# A nanobody against LptE: CDR edits and the surface they faced

## The starting design and its pose

The target was LptE, the lipoprotein that partners LptD in delivering lipopolysaccharide to the bacterial outer membrane, here from Burkholderiales. The binder was a nanobody. Structures and outcomes alike were computed, not measured: every binding effect described below is a model's prediction. Residues are numbered sequentially along each chain shown.

Target sequence: MRAHFPSFARACAALLLTTTLATTLTACGFHLRGSDGAYNMPFSSIYLAFPDTSPLGNELKRNLRAGDKVVIAPKPEGAQARFEVLSEARNKAILSLNNLGRVREYLLSYTLVFQVRDATGNLLLGPTEITLRRNLAFSEEALLAKEGEEALLYRDMQSDLVQQIMRRLAALKAQ

Starting nanobody: EVQLVESGGGLVQAGGSLRLSCVASGIDIDDPTMAWYRQPPGNERDWVATIGETSTYLADSVKGRFTVSRDNAKNTLYLQMNSLEPEDTATYYCWDAFGAIWGQGTLVTVSS

Predicted starting complex, target first:
């Protein structure tokens, strides 16, 4: 009879310990990474003038929602801030050639020009240009792998661009 | 430490010209975005001009009269103001968009 009590107590203690450890590890890792990057925005609602299918617009929307302090307005009317895109462009240019006159490197660029208005139509932030660049080493022998690398570089630039937009939005109340 | 210092303001008659300068320290003004704002007496700060990497942008009220430029060797942003009007009277501020840094301002007074 006594051997069953120690085994059951040890099993219960091990189960409780593993459950507690699992919850603390999940909570600590997840919350620490997710909460520290949030910006304090000087507005509680913002309208984003992007097409619904825009990858940039959707990523920016997700980042603004992550703080739980900003509502994405469905229409420009009544929004405290209006984010307006003046131009968005990606470019791929030859940066260098090899000895055979074949492409050695491409320069990838991603440029956004945007502005921000208040609810009355006044500019909170005038036209602002952000350009990001990445070098892509090129090889015709690995063309499919290089197309995948190009897509990753543009995705990385887009995420960097979203973070740069977030900083500028957070700075709108700076005098 | 980062500082923006405006200069070149003063009293000028309507139709006259002024060139404002903004000397930056602690940052590199070949940053793609810098701007000029102005605050008329008793009013809110208004956007005047932006200089980006490839383009310049001007408020409608100053188009054709003002020009924005920069000299990276001198770490200096410029605002050339021509055909000045009394409505251009304001304190003019240089601004770095990323650092959210303002200069102290330089007063421009345009008399009729």
């Amino acid at each position: 009879m006594r051997a069953h009590f120690p085994s059951f107590a040890r099993a219960c203690a091990a189960l409780l310990l593993t459950t507690t450890l699992a919850t603390t590890l999940t909570a600590c890792g997840f919350h620490l990474r997710g909460s520290d990057g949030a910006y304090n925005m000087p507005f509680s609602s913002i309208y984003l003038a992007f097409p619904d299918t825009s990858p940039l617009g959707n990523e920016l929307k997700r980042n603004l929602r992550a703080g739980d302090k900003v509502v994405i307005a469905p229409k420009p009317e009544g929004a405290q801030a209006r984010f307006e895109v003046l131009s968005e462009a990606r470019n791929k240019a030859i940066l260098s050639l090899n000895n055979l006159g074949r492409v050695r490197e491409y320069l990838l660029s991603y440029t956004l020009v945007f502005q921000v208005r208040d609810a009355t139509g006044n500019l909170l932030l005038g036209p602002t240009e952000i350009t990001l660049r990445r070098n892509l080493a090129f090889s015709e022998e690995a063309l499919l792998a290089k197309e995948g690398e190009e897509a990753l570089l543009y995705r990385d630039m887009q995420s960097d661009l979203v973070q740069q937009i977030m900083r500028r939005l957070a700075a709108l109340k700076a005098q | 430490e980062v500082q923006l210092v405006e200069s070149g303001g003063g009293l000028v008659q309507a139709g006259g010209s002024l060139r404002l300068s903004c000397v930056a320290s602690g940052i590199d003004i070949d940053d793609p975005t810098m701007a000029w704002y102005r605050q008329p007496p008793g009013n809110e700060r208004d956007w005047v001009a932006t200089i980006g990497e490839t383009s310049t942008y001007l408020a409608d009220s100053v188009k054709g009269r003002f020009t924005v430029s920069r000299d990276n060797a001198k770490n200096t942003l410029y605002l050339q103001m021509n055909s000045l009007e009394p409505e251009d009277t304001a304190t003019y501020y240089c601004w770095d968009a990323f650092g959210a840094i303002w200069g102290q301002g330089t007063l421009v007074t345009v008399s009729s």

In the starting pose, CDR2 lay along a target strand. The binder's Glu53 formed a salt bridge with the target's Arg133, although it also sat close to the like-charged Glu129. Thr54 and Tyr57 hydrogen-bonded to Glu129, and Tyr57 packed on Val113 and Pro127. In CDR1, Thr33 packed on Thr128. Framework residue Trp47 covered the loop residues Leu123, Gly126 and Pro127, while Trp95 of CDR3 packed on Leu125. Phe98, also in CDR3, lay against Gln164. Each mutant was compared with the best design so far, called the incumbent, and replaced it only if it ranked higher.

## CDR2 and Trp95

The first mutant combined p.Glu53Asp, p.Tyr57Leu and p.Trp95Ile. It ranked lower than the starting design, which remained the incumbent. Asp53 kept the contacts of Glu53, including the salt bridge with Arg133. Leu57 still touched Pro127 but lost Val113 and the hydrogen bond to Glu129, and Ile95 lost the packing of Trp95 on Leu125. The two lost aromatic side chains probably mattered more than the shortened acid, though the edits were not separated.

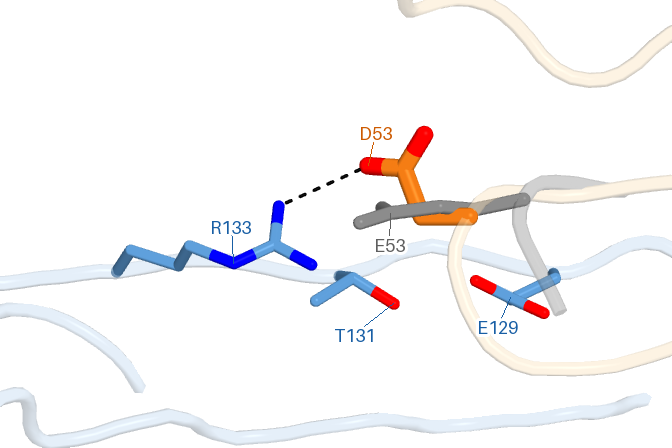
Close-up of p.Glu53Asp, with the old side chain in gray, the new one in orange and the target's Glu129, Thr131 and Arg133 in blue. Dashes in these pictures mark polar contacts in a single prediction; the description keeps to bonds found in a majority of the models.

## CDR3 against the helix

The edit p.Ala97Ile was made alone, and the mutant was predicted to bind better than the starting design, so it became the incumbent. Ala97 had only grazed the target's Arg168. Ile97 packed on Leu125 in the loop and on Arg168, Ala171 and Leu172 of the helix. The pose shifted, and Trp95 gave up its packing on Leu125. A larger greasy side chain probably suited this partly nonpolar pocket better than a methyl group.

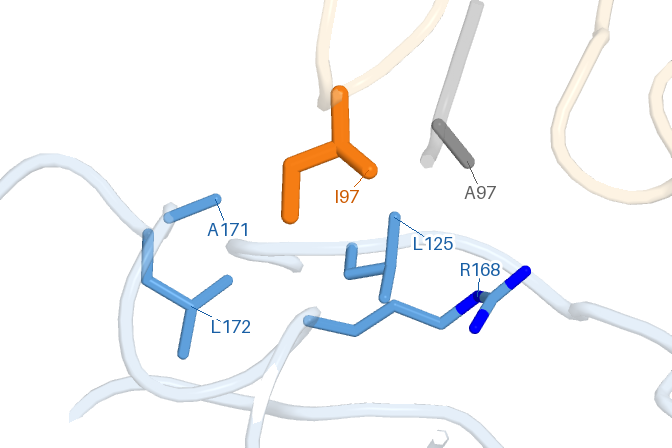
Close-up of p.Ala97Ile with the target's Leu125, Arg168, Ala171 and Leu172.

In the new incumbent, Phe98 packed on Arg167, Arg168 and Ala171. The mutant p.Phe98Asp was predicted to bind more weakly, and the incumbent stood. Asp98 scarcely reached the two arginines and formed no salt bridge with either, while Ile97 lost Ala171 as the pose moved. Opposite charge nearby seems not to have made up for the lost aromatic surface.

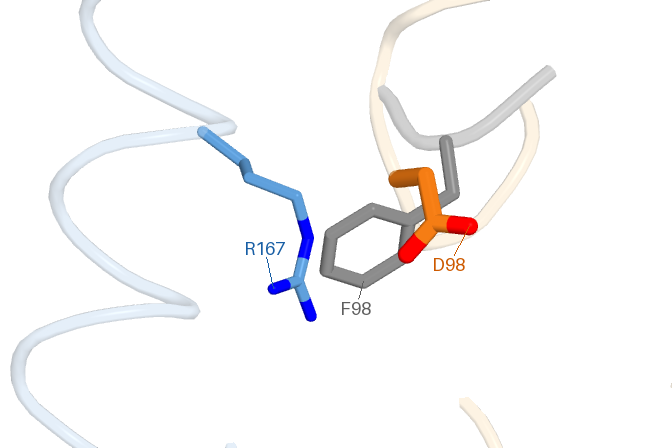
Close-up of p.Phe98Asp with the target's Arg167, the old binder laid onto the new pose.

## CDR1 beside the strand and helix

The next mutant carried p.Pro32Asp alone. It ranked far lower, and the incumbent was kept. Pro32 had made no lasting contact with the target, and with Asp32 the model could not settle on a trustworthy placement of the binder. There were therefore no new contacts from which to explain the loss.

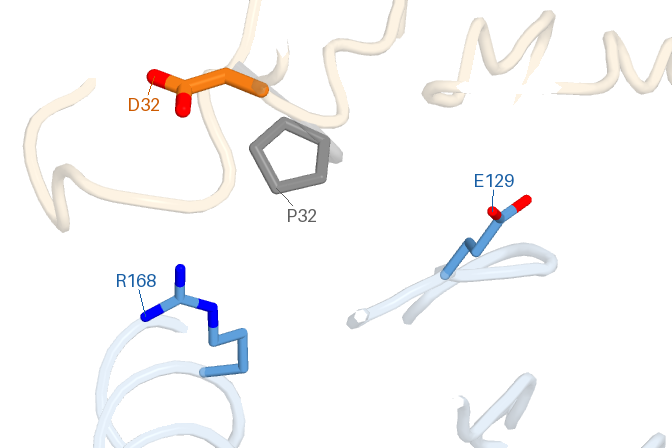
Close-up of p.Pro32Asp with the target's Glu129 and Arg168.

Four edits came together in p.Asp31Asn, p.Thr33Ala, p.Gly52Pro and p.Ile101Val. The mutant was far less likely to bind, by the model, and was set aside. Again no dependable pose emerged. Of the replaced residues, Thr33 had packed on Thr128, Asp31 and Gly52 had lain at the fringes of Arg168 and Glu129, and Ile101 had touched nothing steadily. Proline's rigidity in place of a flexible glycine may have contributed, but the set cannot show which edit did the harm.

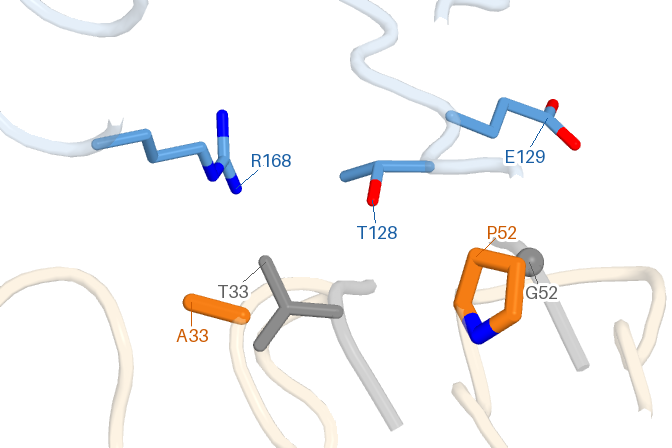
Close-up of p.Thr33Ala and p.Gly52Pro with the target's Thr128, Glu129 and Arg168.

## Tyr57 and its neighbours

The edit p.Tyr57Leu was next tried by itself. The mutant was predicted to bind far more weakly, and the incumbent was unchanged. Tyr57 had packed on Val113 and Glu129 and hydrogen-bonded to Glu129; Leu57 packed only on Pro127. Leucine has neither a ring nor a hydroxyl, which probably accounts for part of the loss. Ile97 and Phe98 also gave up some of their helix packing.

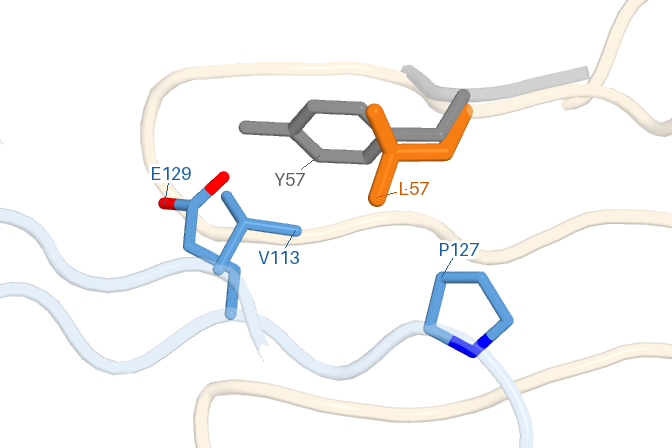
Close-up of p.Tyr57Leu with the target's Val113, Pro127 and Glu129.

The mutant p.Gly52Thr, p.Tyr57His and p.Phe98Leu also ranked far lower and was not carried forward. The model found no convincing pose for it. Two aromatic contacts were altered at once, Tyr57 at Val113 and Glu129 and Phe98 at the helix, while Gly52 had been only marginal to Glu129. Smaller rings or none may have served these sites poorly, but the edits were not tested apart.

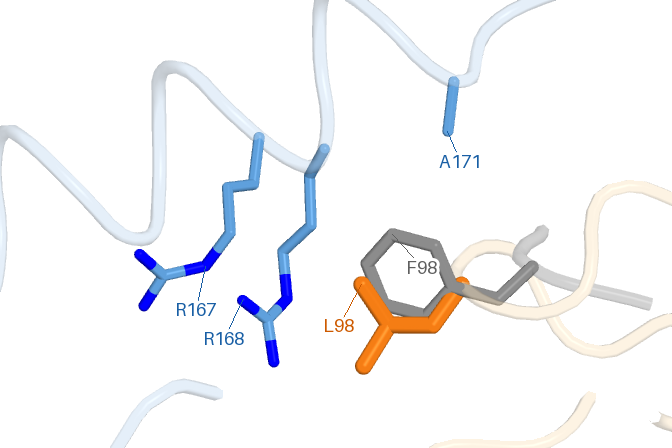
Close-up of p.Phe98Leu with the target's Arg167, Arg168 and Ala171.

## Position 98 and the surrounding loops

A single hydroxyl was added in p.Phe98Tyr. This mutant was predicted to bind far worse than the incumbent, which stayed in place. Tyr98 kept its packing on Arg168 but lost Arg167 and Ala171. The pose shifted, and Tyr37 lost its side-chain hydrogen bond to the backbone of Gly126. The added polar group may have fitted poorly beside Ala171, although the wider shift clouds that reading.

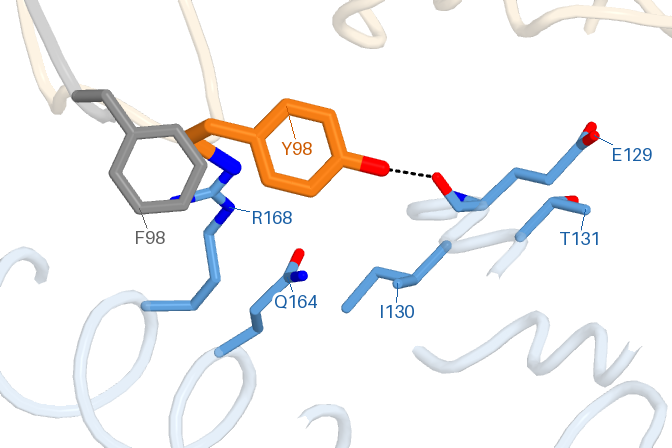
Close-up of p.Phe98Tyr with the target's Glu129, Ile130, Thr131, Gln164 and Arg168, the old binder laid onto the new pose.

The mutant p.Pro32Gln, p.Tyr57Trp, p.Ile97Tyr and p.Phe98Tyr again ranked far lower, leaving the incumbent as it was. No reliable pose was obtained. The edits replaced Ile97, which had packed on Leu125 and the helix, along with Tyr57 and Phe98. Bulkier side chains at 57 and 97 may have crowded the interface, but the model gave no contacts to confirm it.

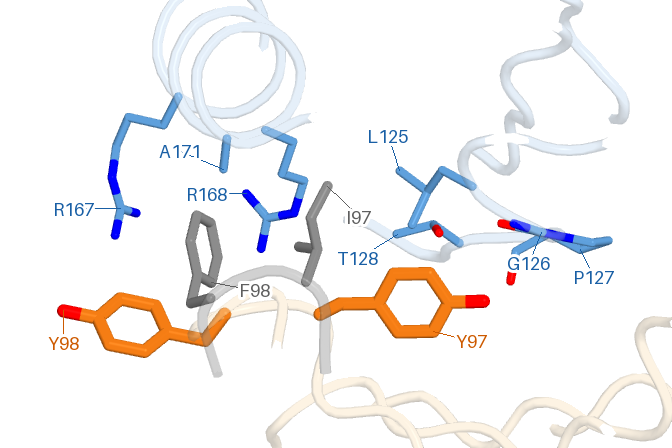
Close-up of p.Ile97Tyr and p.Phe98Tyr with the target's Leu125, Gly126, Pro127, Thr128, Arg167, Arg168 and Ala171, the variant laid onto the earlier design's pose.

In p.Pro32Asp, p.Thr33Ser, p.Tyr57Phe and p.Ile97Tyr, the outcome was a lower rank, and the incumbent survived. Here Asp32 did form a salt bridge with Arg168, and the side chain of Ser33 hydrogen-bonded to the backbone of Glu129. Against that, Phe57 lost the hydrogen bond to Glu129, Tyr97 no longer touched Ala171 or Leu172, and Phe98 lost Arg168 and Ala171. The new polar contacts apparently did not repay the weakened helix packing.

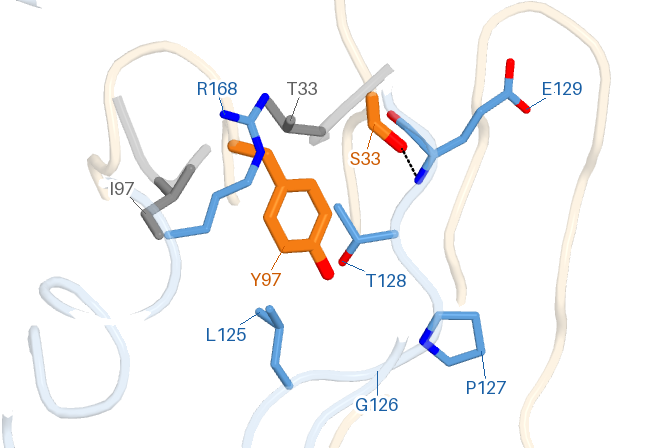
Close-up of p.Ile97Tyr and p.Thr33Ser with the target's Leu125, Gly126, Pro127, Thr128, Glu129 and Arg168, the old binder laid onto the new pose.

## The Glu129 edge

The mutant p.Thr54Ala was predicted to bind more weakly, so the incumbent was retained. Thr54 had hydrogen-bonded to Glu129 through both backbone and side chain and had packed on Glu129 and Thr131. Ala54 merely skimmed Glu129, and the neighbouring Ser55 lost its backbone hydrogen bond to the same residue. Alanine has no hydroxyl to offer a charged partner, a likely reason for the decline.

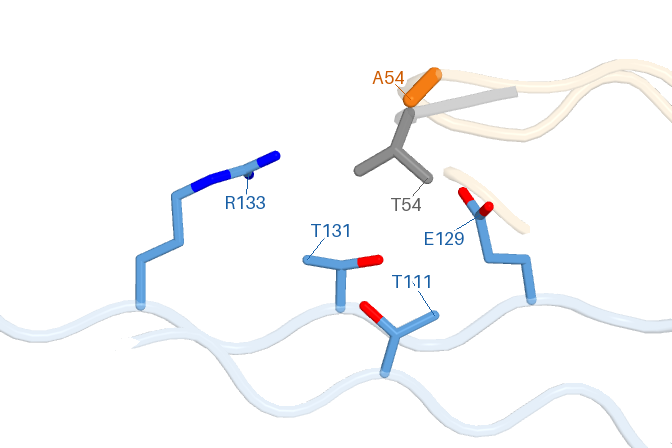
Close-up of p.Thr54Ala with the target's Thr111, Glu129, Thr131 and Arg133.

Three neighbouring edits, p.Gly52Ala, p.Thr54Val and p.Ser55Ile, gave a mutant far less likely to bind, by the model; it was dropped. Its placement was too uncertain to read contacts from. Thr54 and Ser55 had both hydrogen-bonded to Glu129, and their replacements had no side-chain hydroxyl. Removing polarity beside a charged residue was probably unfavourable, though the share of each edit is unknown.

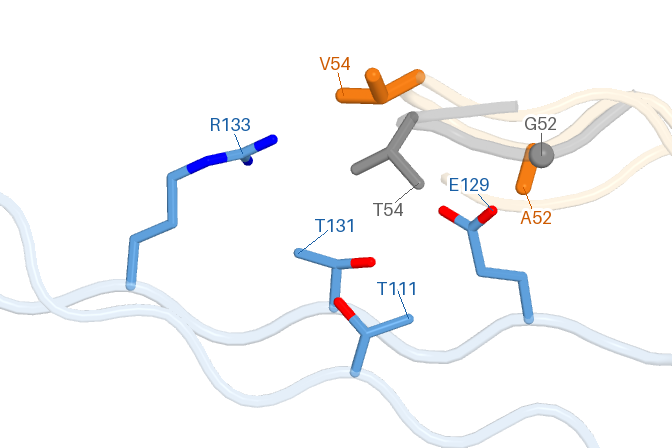
Close-up of p.Thr54Val and p.Gly52Ala with the target's Thr111, Glu129, Thr131 and Arg133, the variant laid onto the earlier design's pose.

The edit p.Tyr57Phe removed only a hydroxyl. It was predicted to weaken binding, and the incumbent held. Phe57 still packed on Val113, and gained Pro127, but lost the hydrogen bond to Glu129. The backbone hydrogen bonds of Glu53 and Thr54 to Glu129 went too. With the ring preserved, the missing hydroxyl is the simplest explanation for the drop.

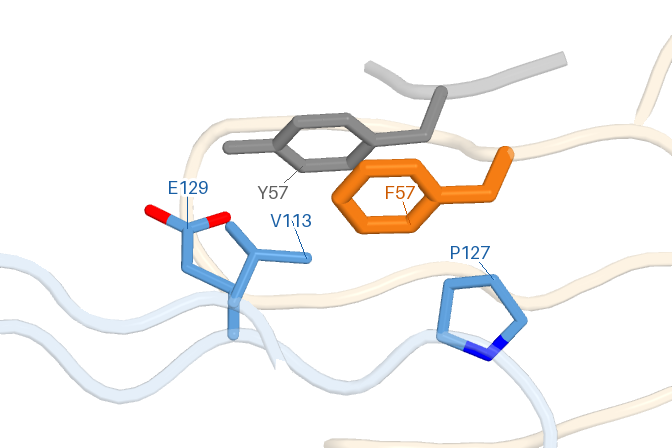
Close-up of p.Tyr57Phe with the target's Val113, Pro127 and Glu129.

## Across the three CDRs

The mutant p.Thr33Asn, p.Phe98Asp and p.Ala100Asp ranked higher and became the incumbent, with all three edits carried forward. Asn33 packed on Thr128 and Glu129, and its side chain hydrogen-bonded to the backbone of Glu129. In the shifted pose, Asp98 formed a salt bridge with Arg168, which it had not done when introduced alone, and Asp100 packed on Ala171. Acidic groups plausibly suited the arginine-bearing helix, but the gain belongs to the set.

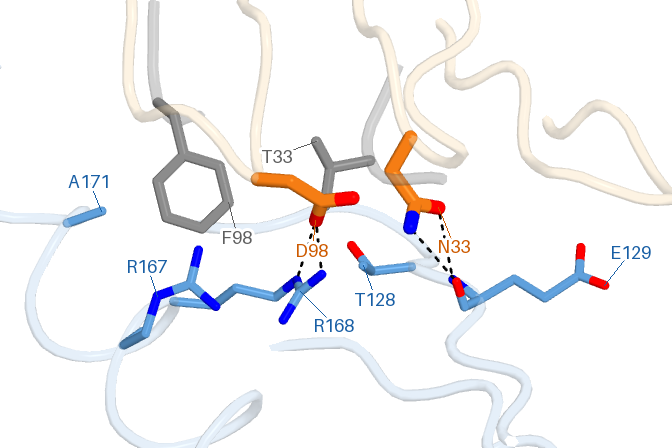
Close-up of p.Thr33Asn and p.Phe98Asp with the target's Thr128, Glu129, Arg167, Arg168 and Ala171.

Next came p.Pro32Asp, p.Thr56Ile, p.Leu58Tyr and p.Gly99Asn. This mutant was predicted to bind more tightly than the incumbent and replaced it, keeping all four edits. None of the four positions touched the target steadily before or after. Ser55 gained a side-chain hydrogen bond to Glu129, while Thr54 lost packing there. The contacts do not explain the improvement.

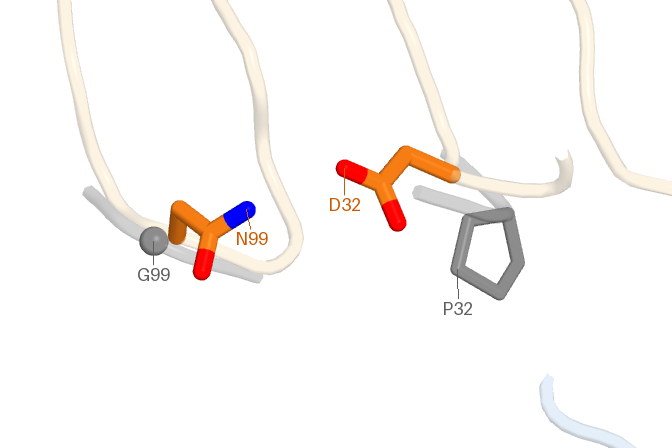
Close-up of p.Gly99Asn and p.Pro32Asp, with no target residue close enough to be drawn.

The mutant p.Glu53Phe, p.Ile97Arg, p.Asp98Ser and p.Asp100Asn was predicted to bind worse, and the incumbent remained. The binder took a different pose. Phe53 packed on Glu129 but could not keep the salt bridge with Arg133. Arg97 hydrogen-bonded to Thr128 and to the backbone of Pro127, yet lay close to the like-charged Arg168. Ser98 and Asn100 made no steady contact. The loss of favourable charge pairs is a likely contributor.

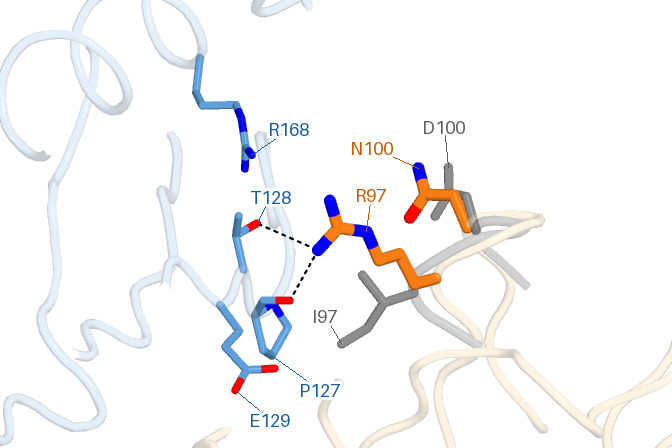
Close-up of p.Ile97Arg and p.Asp100Asn with the target's Pro127, Thr128, Glu129 and Arg168, the old binder laid onto the new pose.

Finally, p.Thr54Ile, p.Ser55Phe and p.Asp98Thr gave a mutant that ranked far lower and was not adopted. Ile54 and Phe55 kept backbone hydrogen bonds to Glu129 but lost those made by the original side chains. Thr98 only brushed Arg168, where Asp98 had formed a salt bridge. Loss of polar and charged partners probably hurt, without showing which edit weighed most.

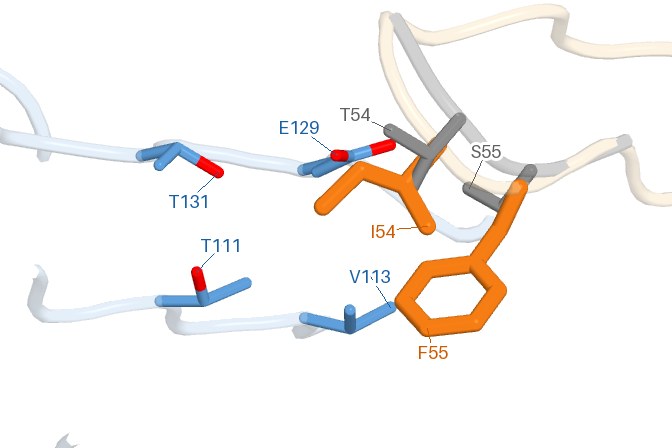
Close-up of p.Thr54Ile and p.Ser55Phe with the target's Thr111, Val113, Glu129 and Thr131.

The best design was therefore the mutant that added p.Pro32Asp, p.Thr56Ile, p.Leu58Tyr and p.Gly99Asn to the earlier p.Ala97Ile, p.Thr33Asn, p.Phe98Asp and p.Ala100Asp. It ranked far higher than the starting design.

Final nanobody: EVQLVESGGGLVQAGGSLRLSCVASGIDIDDDNMAWYRQPPGNERDWVATIGETSIYYADSVKGRFTVSRDNAKNTLYLQMNSLEPEDTATYYCWDIDNDIWGQGTLVTVSS

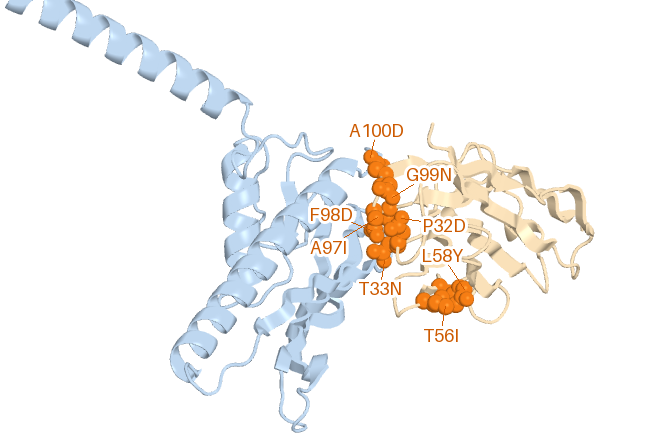
The whole final complex, with the target in pale blue, the binder in pale orange and the side chains that differ from the start as orange spheres.

## What this target wants from a binder

The predictions favored a polar CDR2 along Glu129. Small hydroxyl side chains at 54 and 55 suited that edge: alanine at 54 alone ranked lower, and the greasy replacements, tested only in groups, fared far worse. Glu53 was best kept for its salt bridge with Arg133, although neither of its replacements was tested alone. Position 57 favored tyrosine. Phenylalanine cost something and leucine much more, even though in the final pose Tyr57 was held mainly by packing on Val113 and Pro127.

Around Leu125, a nonpolar side chain at 97 was the clearest gain, since isoleucine was tested alone; tyrosine and arginine there appeared only in losing groups. Trp95 and Trp47 supplied further packing on the loops, and replacing Trp95 was tried only in company.

Facing Arg168, the preference at 98 depended on context. Phenylalanine outranked aspartate in the earlier pose, but aspartate worked alongside Asn33 and Asp100, where it paired with the arginine. Asparagine at 33, able to reach the backbone of Glu129, belonged to that same successful set. Aspartate at 32 was likewise harmful alone and acceptable later, for reasons the contacts did not reveal.

The predictions advised against greasy side chains beside Glu129, positive charge near Arg168, and substitutions at Gly52, every one of which came in a group that ranked far lower. They also advised testing charge edits at the helix together with their neighbours, because the same edit changed its effect when the pose changed.